Substitutions in a minibinder against a bacterial ACP phosphodiesterase

The surface of the bacterial ACP phosphodiesterase covered by the binder was formed mostly by helices and the loops adjoining them. It combined an exposed patch of nonpolar side chains with polar and charged residues nearby. A 93-residue minibinder lay across it with two helices. All structures and binding outcomes described here were predictions drawn from modelled interfaces, and none was measured.

Target sequence: MGRITRMVLYVKCCPRSDSRTDKLATALLETLGDYYEVLDITQENLLPLDRDTLIMREAFIEQSNYSYPIFDYAKQFAFADTIVIAAPYWDLSFPAALKSYIENIYVTGLVSKYNENGAPTGLCKAKKLYYVTTSGGPYNPKFSYEYIKTISTEYFGIDETELIYVDMLDIDGFDANKILEDKIKEIKERK

Starting binder sequence: MFEKKTKEELIEELYEIEKGMNEFLEEVAEERFGEKEDDDDEEDREKRKRQGKRFKRVIKRRFREDNLRYLRRYLSEEEAKEVLEIVEELNRQ

Here is the predicted structure of the unmutated complex.
């Protein structure tokens, strides 16, 4: 019997090298298992879908031909056992790179499909997805975590999502280092 | 962990992948941007021809980027670019 390969996918959308969001995500990843794979989407040069790439992707999907490297991101996402997405709280949401990544992985036949009634049916293997974020001011999950939760549970078939966050990190009177350290301690105690 | 692959194995593998992708790309381009029987307007014909050329250029660039990322699983960036250049030269024949 070989070792069971459990793959935790870390989708890293943390543009700053000293990212506080990355520190939280890394603490969480250390509790989730023996192995995780990092995909730093800020370094992947993924562009939003345009007219030409959409035409070509639709042609591959129509033939159910997913054998080319162009689908590697979608396959990686679909086959992960657990997913961690880390992105800072920007403009009430997340950085544009994460949206571009979502556009590139949202491939009918790999992450989602439609059933006989026209409703989405998820194809992703993961049972749980974590969304990790940090905010300088008060955090409102409405246009970040809630978007991720909705697309993950309703379209990708990931049964459970969890938000992990800290906020108030840039507000006078709050000790950012202590807030972050306390949250990291809380995360590590999950084991 | 990936099993190791040699440069020669990667060249052979990617040559076949790129050949298949280029053949399919030409099929798609012809289907979407090729001449139509009811194509009476010279301006529409020229626009579709320009769109087809842009389409193939954009997709070939994306294929190259995807192949480079695949090769980097096995090779350094410099080695991956070298292999990709060899594959591209072989497919120009």
């Amino acid at each position: 019997m070989g070792r069971i390969t459990r793959m935790v996918l870390y989708v890293k959308c943390c543009p700053r090298s000293d990212s506080r969001t990355d520190k939280l995500a890394t603490a969480l990843l250390e509790t989730l298992g023996d192995y995780y794979e990092v995909l730093d989407i800020t370094q992947e040069n993924l562009l939003p879908l345009d007219r030409d790439t959409l035409i070509m992707r639709e042609a591959f999907i129509e033939q159910s031909n997913y054998s080319y490297p162009i689908f590697d991101y979608a396959k990686q996402f679909a086959f992960a056992d657990t997913i961690v997405i880390a992105a800072p709280y920007w403009d009430l949401s997340f950085p544009a790179a994460l949206k571009s990544y979502i556009e590139n992985i949202y491939v009918t036949g790999l992450v989602s499909k439609y059933n006989e009634n026209g409703a989405p049916t998820g194809l992703c293997k993961a049972k749980k997805l974590y969304y990790v974020t940090t905010s300088g001011g008060p955090y409102n999950p409405k246009f970040s975590y809630e978007y991720i939760k909705t697309i993950s549970t309703e379209y990708f078939g990931i049964d459970e999502t969890e938000l992990i966050y800290v906020d108030m990190l840039d507000i006078d009177g709050f000790d950012a280092n202590k807030i972050l350290e306390d949250k990291i301690k809380e995360i590590k105690e999950r084991k | 962990m990936f099993e190791k692959k040699t440069k020669e194995e990667l060249i052979e593998e990617l040559y076949e992948i790129e050949k298949g992708m280029n053949e399919f790309l030409e099929e798609v381009a012809e289907e979407r941007f090729g001449e139509k029987e009811d194509d009476d307007d010279e301006e529409d014909r020229e626009k579709r021809k320009r769109q087809g050329k842009r389409f193939k250029r954009v997709i070939k660039r994306r294929f190259r980027e995807d192949n480079l990322r695949y090769l980097r699983r096995y090779l350094s960036e410099e080695e991956a670019k070298e292999v990709l250049e060899i594959v591209e030269e072989l497919n120009r024949q």

In the starting model, F24, L25 and V28 of the binder's first helix, together with F55, I59 and F63 of its second, covered the target patch made up of I55, M56, A59 and F60. Binder I17 and M21 rested on target Y68, while binder arginines paired with target D52 and D72. Each step was made on the best design so far, called the reference, and compared with it.

Step 1. For F24L, predicted affinity went up. In the binder's first helix, leucine kept the contacts that phenylalanine had made with target M56, A59, F60 and Q63. Elsewhere, binder R69 gained a hydrogen bond to the backbone of target E44, while binder V28 and R62 lost their packing on target A59 and I70, respectively. The smaller side chain may have fitted the patch more comfortably and let the helices settle differently. F24L was carried forward in the new reference.

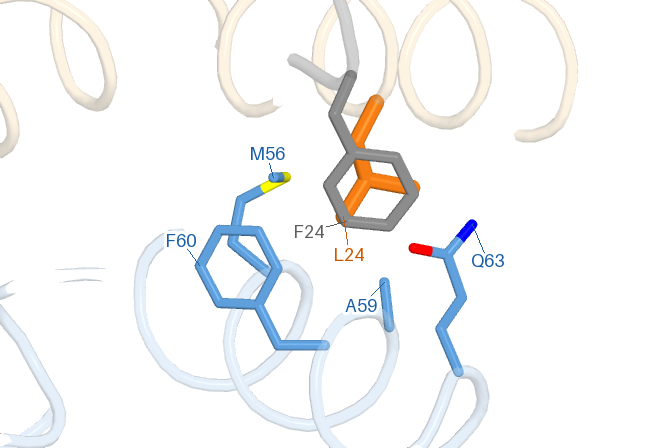
Binder F24L beside target M56, A59, F60 and Q63, with the old side chain in gray, the new one in orange and target residues in blue. These views use one predicted model apiece and draw its polar contacts as dashes; only those that persist from model to model count as bonds in the text.

Step 2. Introduced into the reference, R32L was a predicted setback for binding. Both side chains packed against target I55 from the first helix, but the variant lost the contact between binder V58 and target D52. Arginine offers a nonpolar stem and a charged tip, a combination that probably suited this partly acidic area better than leucine did. The substitution was dropped.

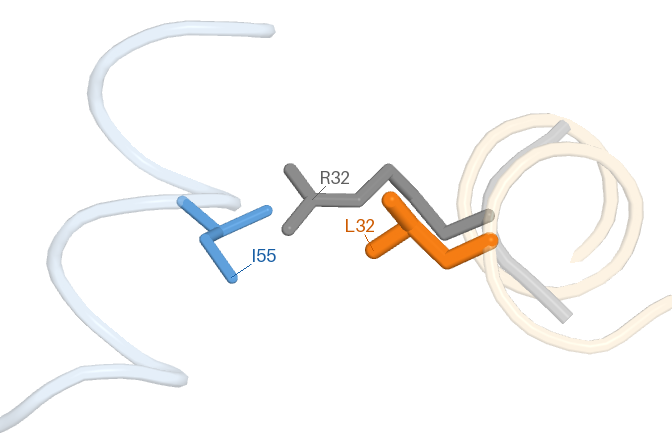
Binder R32L next to target I55.

Step 3. When N67R was applied, modelled binding went down. This second-helix position only grazed target P69, whether it held asparagine or arginine. The added length and charge found no partner, but the contacts did not explain the decline. N67 was retained.

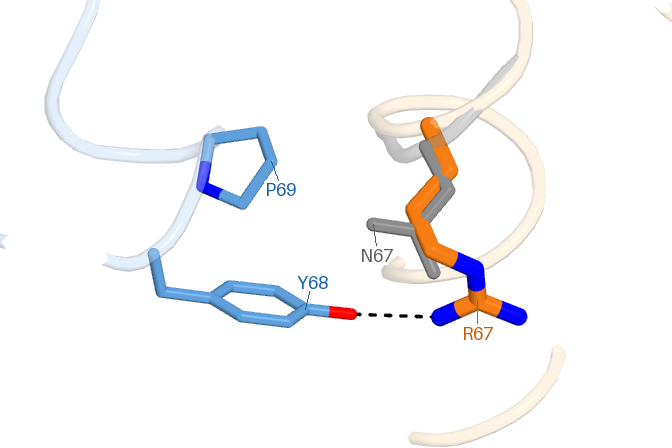
Binder N67R near target Y68 and P69.

Step 4. In the computations, L24F together with D66Q was predicted to weaken binding greatly. In the reference, binder L24 lay on the nonpolar patch and binder D66 packed against target I70, whereas the variant could not be placed reliably on the target. Because L24F restored the original residue, this variant was simply the starting design with D66Q. That cast suspicion on the loss of aspartate, although D66Q was never tested alongside L24. Neither substitution was kept.

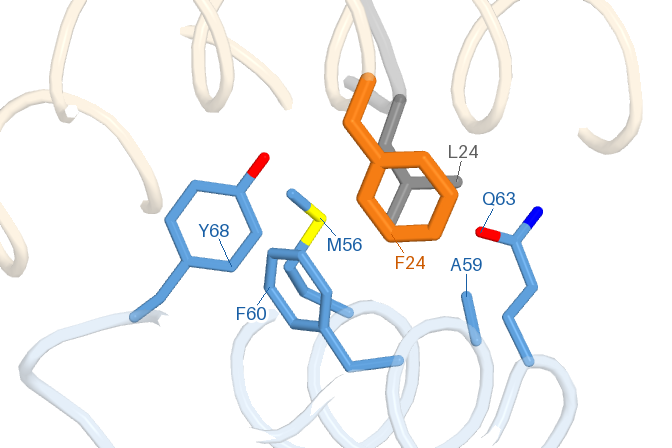
Binder L24F, one of the two substitutions, with target M56, A59, F60, Q63 and Y68.

Step 5. For V28E, predicted affinity fell steeply. Valine in the first helix had packed on target M56, and glutamate reached both M56 and A59. The wider contact probably came at the cost of pressing a carboxylate against nonpolar groups, which could not replace the water it shed. The reference was unchanged.

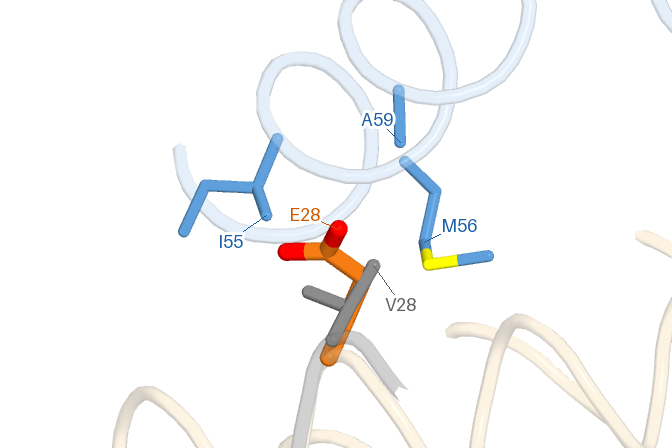
Binder V28E facing target I55, M56 and A59.

Step 6. L24I proved a setback for predicted binding. Isoleucine still touched target F60 and Q63 but no longer packed on M56 or A59. Binder F55 also lost target I55, although binder R73 gained a hydrogen bond to target Y73. Isoleucine has the size of leucine but branches closer to the backbone, so shape appeared to matter here. Of the three residues tried, leucine alone covered the whole patch without the bulk of a ring, and it stayed.

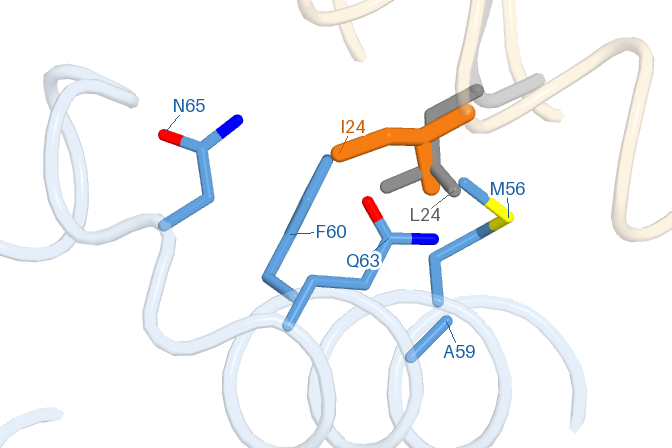
Binder L24I among target M56, A59, F60, Q63 and N65.

Step 7. With F55Q and V58P applied together, binding was expected to drop sharply. Binder F55 had packed on target D52, I55 and M56, and binder V58 on D52, but the variant yielded no trustworthy bound arrangement. Glutamine removed a broad nonpolar face, and proline, which lacks a backbone amide hydrogen, could have distorted the second helix. Either might have been responsible, and both were discarded.

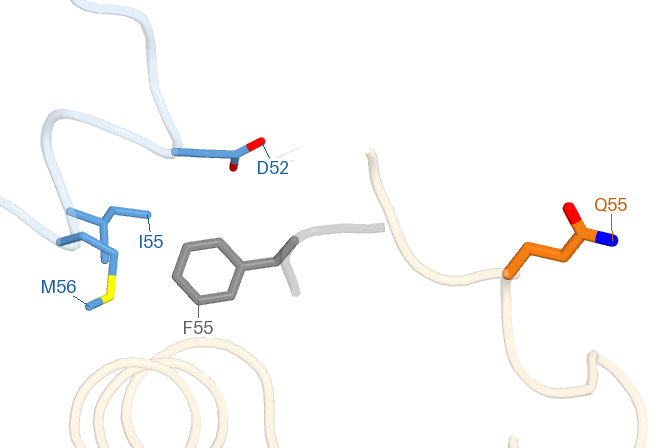
Binder F55Q with target D52, I55 and M56, the variant being superimposed on the pose of the earlier design.

Step 8. D38G was predicted to leave binding essentially unchanged. The position lay in a binder loop, and neither aspartate nor glycine made lasting contact with the target. Removing a charge and adding flexibility there apparently had little bearing on the interface. The reference kept D38.

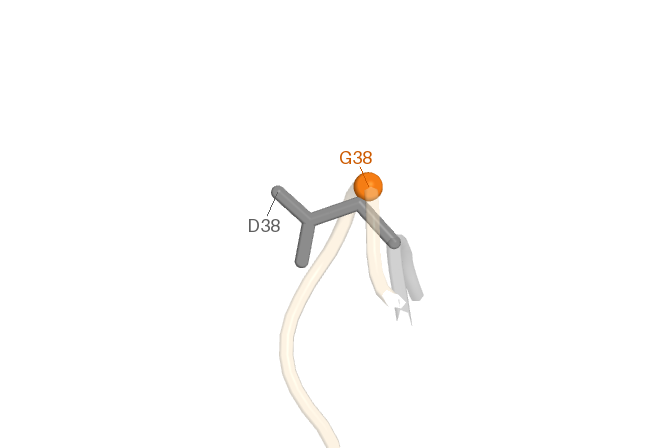
Binder D38G, with no target residue near enough to be drawn.

Step 9. For the pair M21F and F55M, predicted affinity went down. Binder M21 had packed on target Y68 and formed a hydrogen bond to it involving the backbone, whereas phenylalanine lay against target M56 and F60 instead. At binder position 55, methionine kept target D52 but lost I55 and M56. Binder D66 and R69 also ceased to pack on target I70 and Y73, respectively. The relocated ring evidently did not compensate for these losses, but the effects of the two substitutions could not be separated. Neither was carried forward.

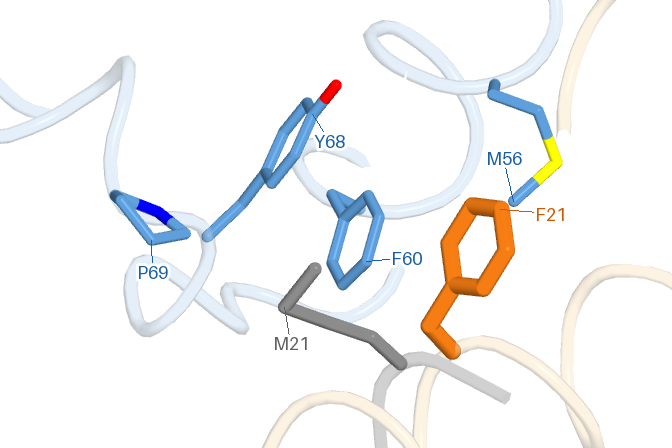
Binder M21F, one of the two substitutions, with target M56, F60, Y68 and P69.

Step 10. Introduced into the second helix, R69L was unfavorable for modelled binding. Arginine had hydrogen-bonded to the backbone of target E44 and N45 and packed on target Y73, while leucine made only glancing contact with the three. The position appeared to need the reach and hydrogen-bond donors of arginine to engage this target loop. R69 was retained.

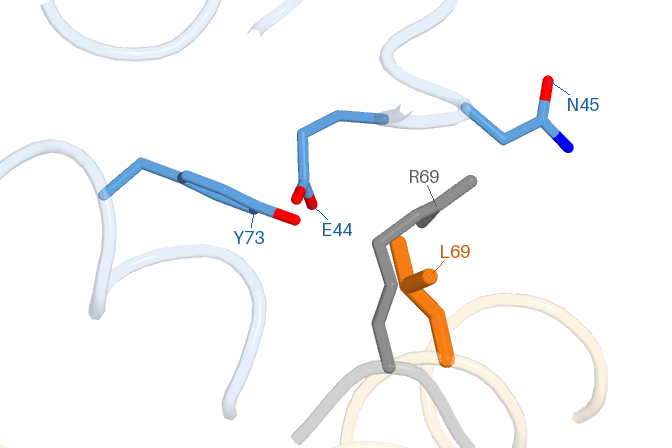
Binder R69L near target E44, N45 and Y73.

Step 11. When F2K was applied, expected binding declined. Neither residue at this loop position, near the binder's N-terminus, held a steady contact with the target. Farther away, binder R32 gained a salt bridge with target D52, but binder F55 lost target I55, V58 lost target D52, and R69 lost its hydrogen bond to target E44. The effect seemed indirect, and its cause was unclear. The substitution was not kept.

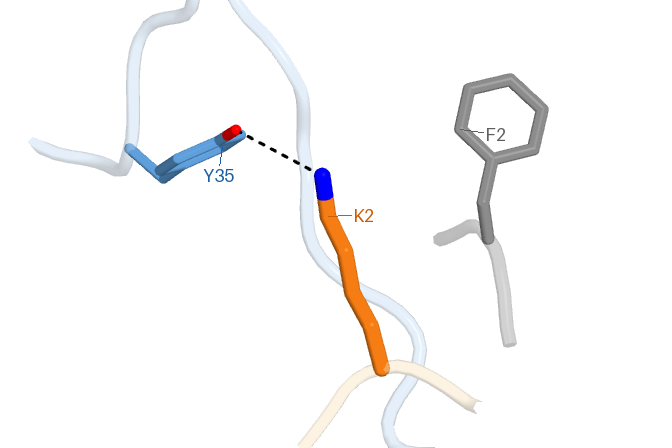
Binder F2K and target Y35, with the old binder superimposed on the new pose.

Step 12. In the computations, R62K was predicted to weaken binding. Arginine, in the second helix, had only brushed target L47, P48 and T53, whereas lysine formed a salt bridge with target D50. The contacts therefore did not account for the outcome, and a new ion pair was no guarantee of improvement. The reference kept R62.

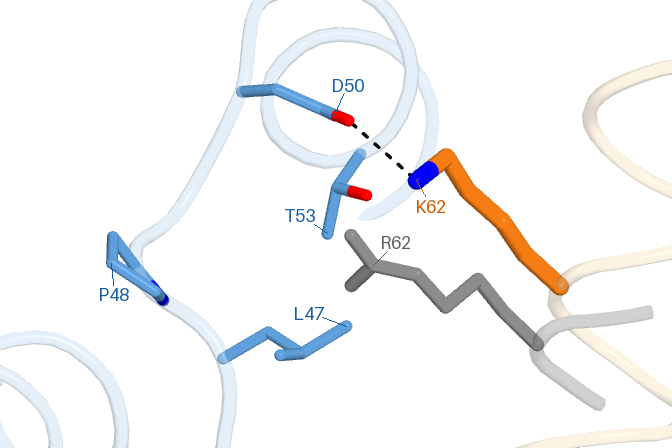
Binder R62K with target L47, P48, D50 and T53.

Step 13. For M21Q combined with E27Q, predicted affinity rose. Binder Q21 still packed on target Y68, though without the earlier hydrogen bond, and binder position 27 went from a marginal contact with target Q63 to no stable one. Binder E65 gained packing and a hydrogen bond with target N45. Three other interactions disappeared, those of binder V58, R69 and R73 with target D52, E44 and D72, respectively. Removing a negative charge may have helped against a surface bearing several acids, but the contacts gave no clear explanation and neither substitution was tested alone. Both entered the new reference.

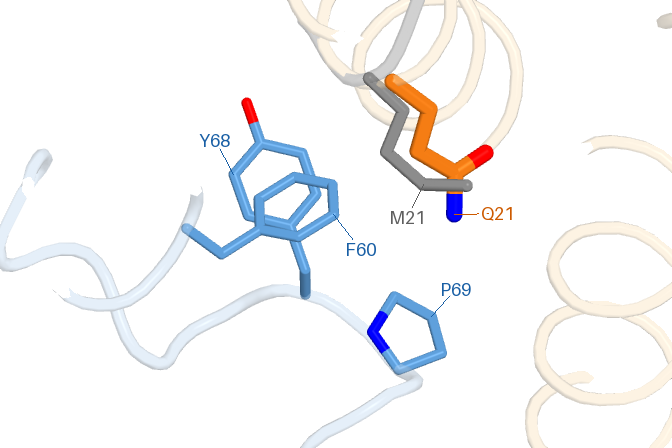
Binder M21Q, one of the two substitutions, with target F60, Y68 and P69.

Step 14. Introduced into this reference, Y70R was a predicted improvement for binding. Tyrosine in the second helix had packed only on target P69. Arginine preserved that contact, added packing and a salt bridge with target D72, and hydrogen-bonded to the backbone of target S67. Binder R32 also paired with target D52. These gains apparently outweighed any repulsion from the nearby target K75, and the variant became the reference.

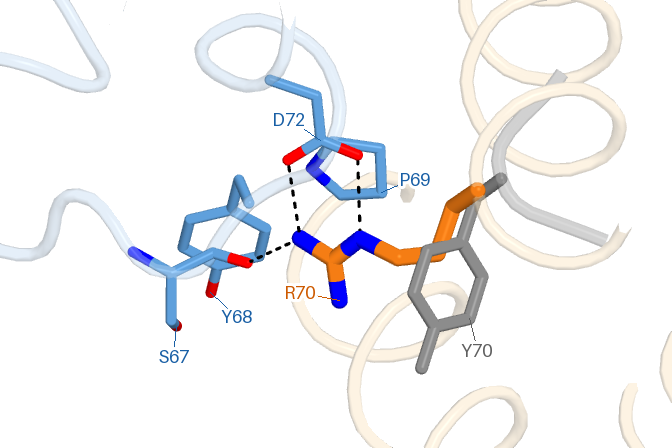
Binder Y70R with target S67, Y68, P69 and D72.

Step 15. When V58K was applied, modelled binding went up. Valine no longer had a persistent target contact in this reference. Lysine reached from the second helix to form salt bridges with target D50 and D52 and also packed on D52, while binder L24 regained contact with target Q63. A long, positive side chain plausibly suited the two neighboring carboxylates, and unlike the proline tried earlier, it is readily accommodated in a helix. V58K was kept.

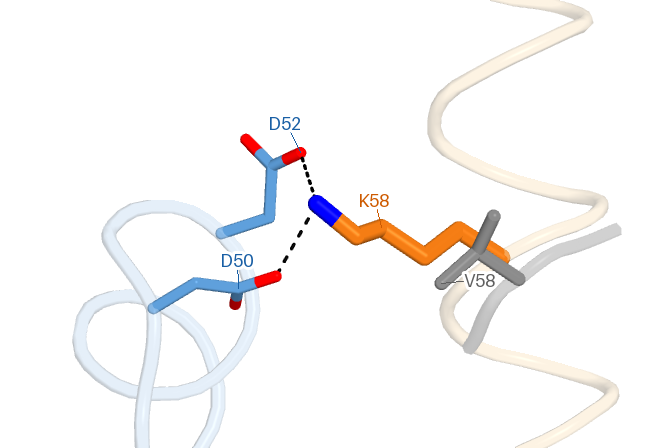
Binder V58K facing target D50 and D52.

The best design overall carried M21Q, F24L, E27Q, V58K and Y70R. It was predicted to bind far better than the starting design, and its interface was modelled with confidence.

Final binder sequence: MFEKKTKEELIEELYEIEKGQNELLEQVAEERFGEKEDDDDEEDREKRKRQGKRFKRKIKRRFREDNLRRLRRYLSEEEAKEVLEIVEELNRQ

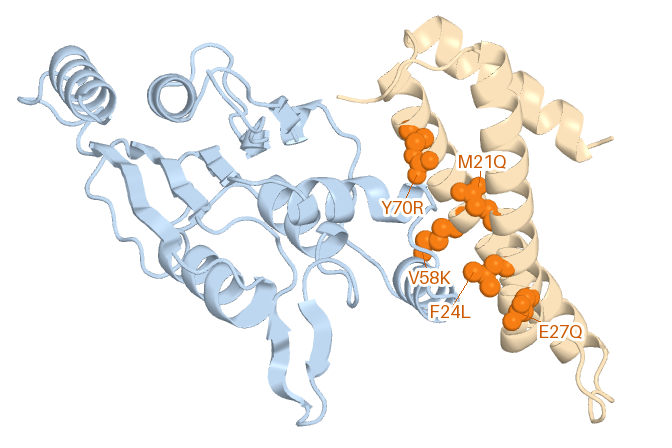
The final complex, with the target in pale blue, the binder in pale orange and side chains that differ from the start as orange spheres.

Taken together, the predictions favored nonpolar coverage of target M56, A59 and F60, supplied by binder L24, L25, V28, F55, I59 and F63. Leucine was preferred to phenylalanine or isoleucine at position 24, and valine was strongly preferred to glutamate at position 28. Around this core, the models favored long, basic side chains directed at the target's acids: binder K58 at D50 and D52, R32 at D52, R70 and R73 at D72, and R69 at E44 and Y73. Binder I17 and Q21 covered target Y68, and binder D66 packed on target P69 and I70.

The predictions argued against placing a charge on the nonpolar patch, exchanging binder R32 or R69 for leucine, or adding positive charge indiscriminately, since N67R and F2K both fared worse, as did the like-for-like R62K. They also suggested preserving binder F55 and D66 and keeping proline out of the second helix, although that evidence came only from paired substitutions.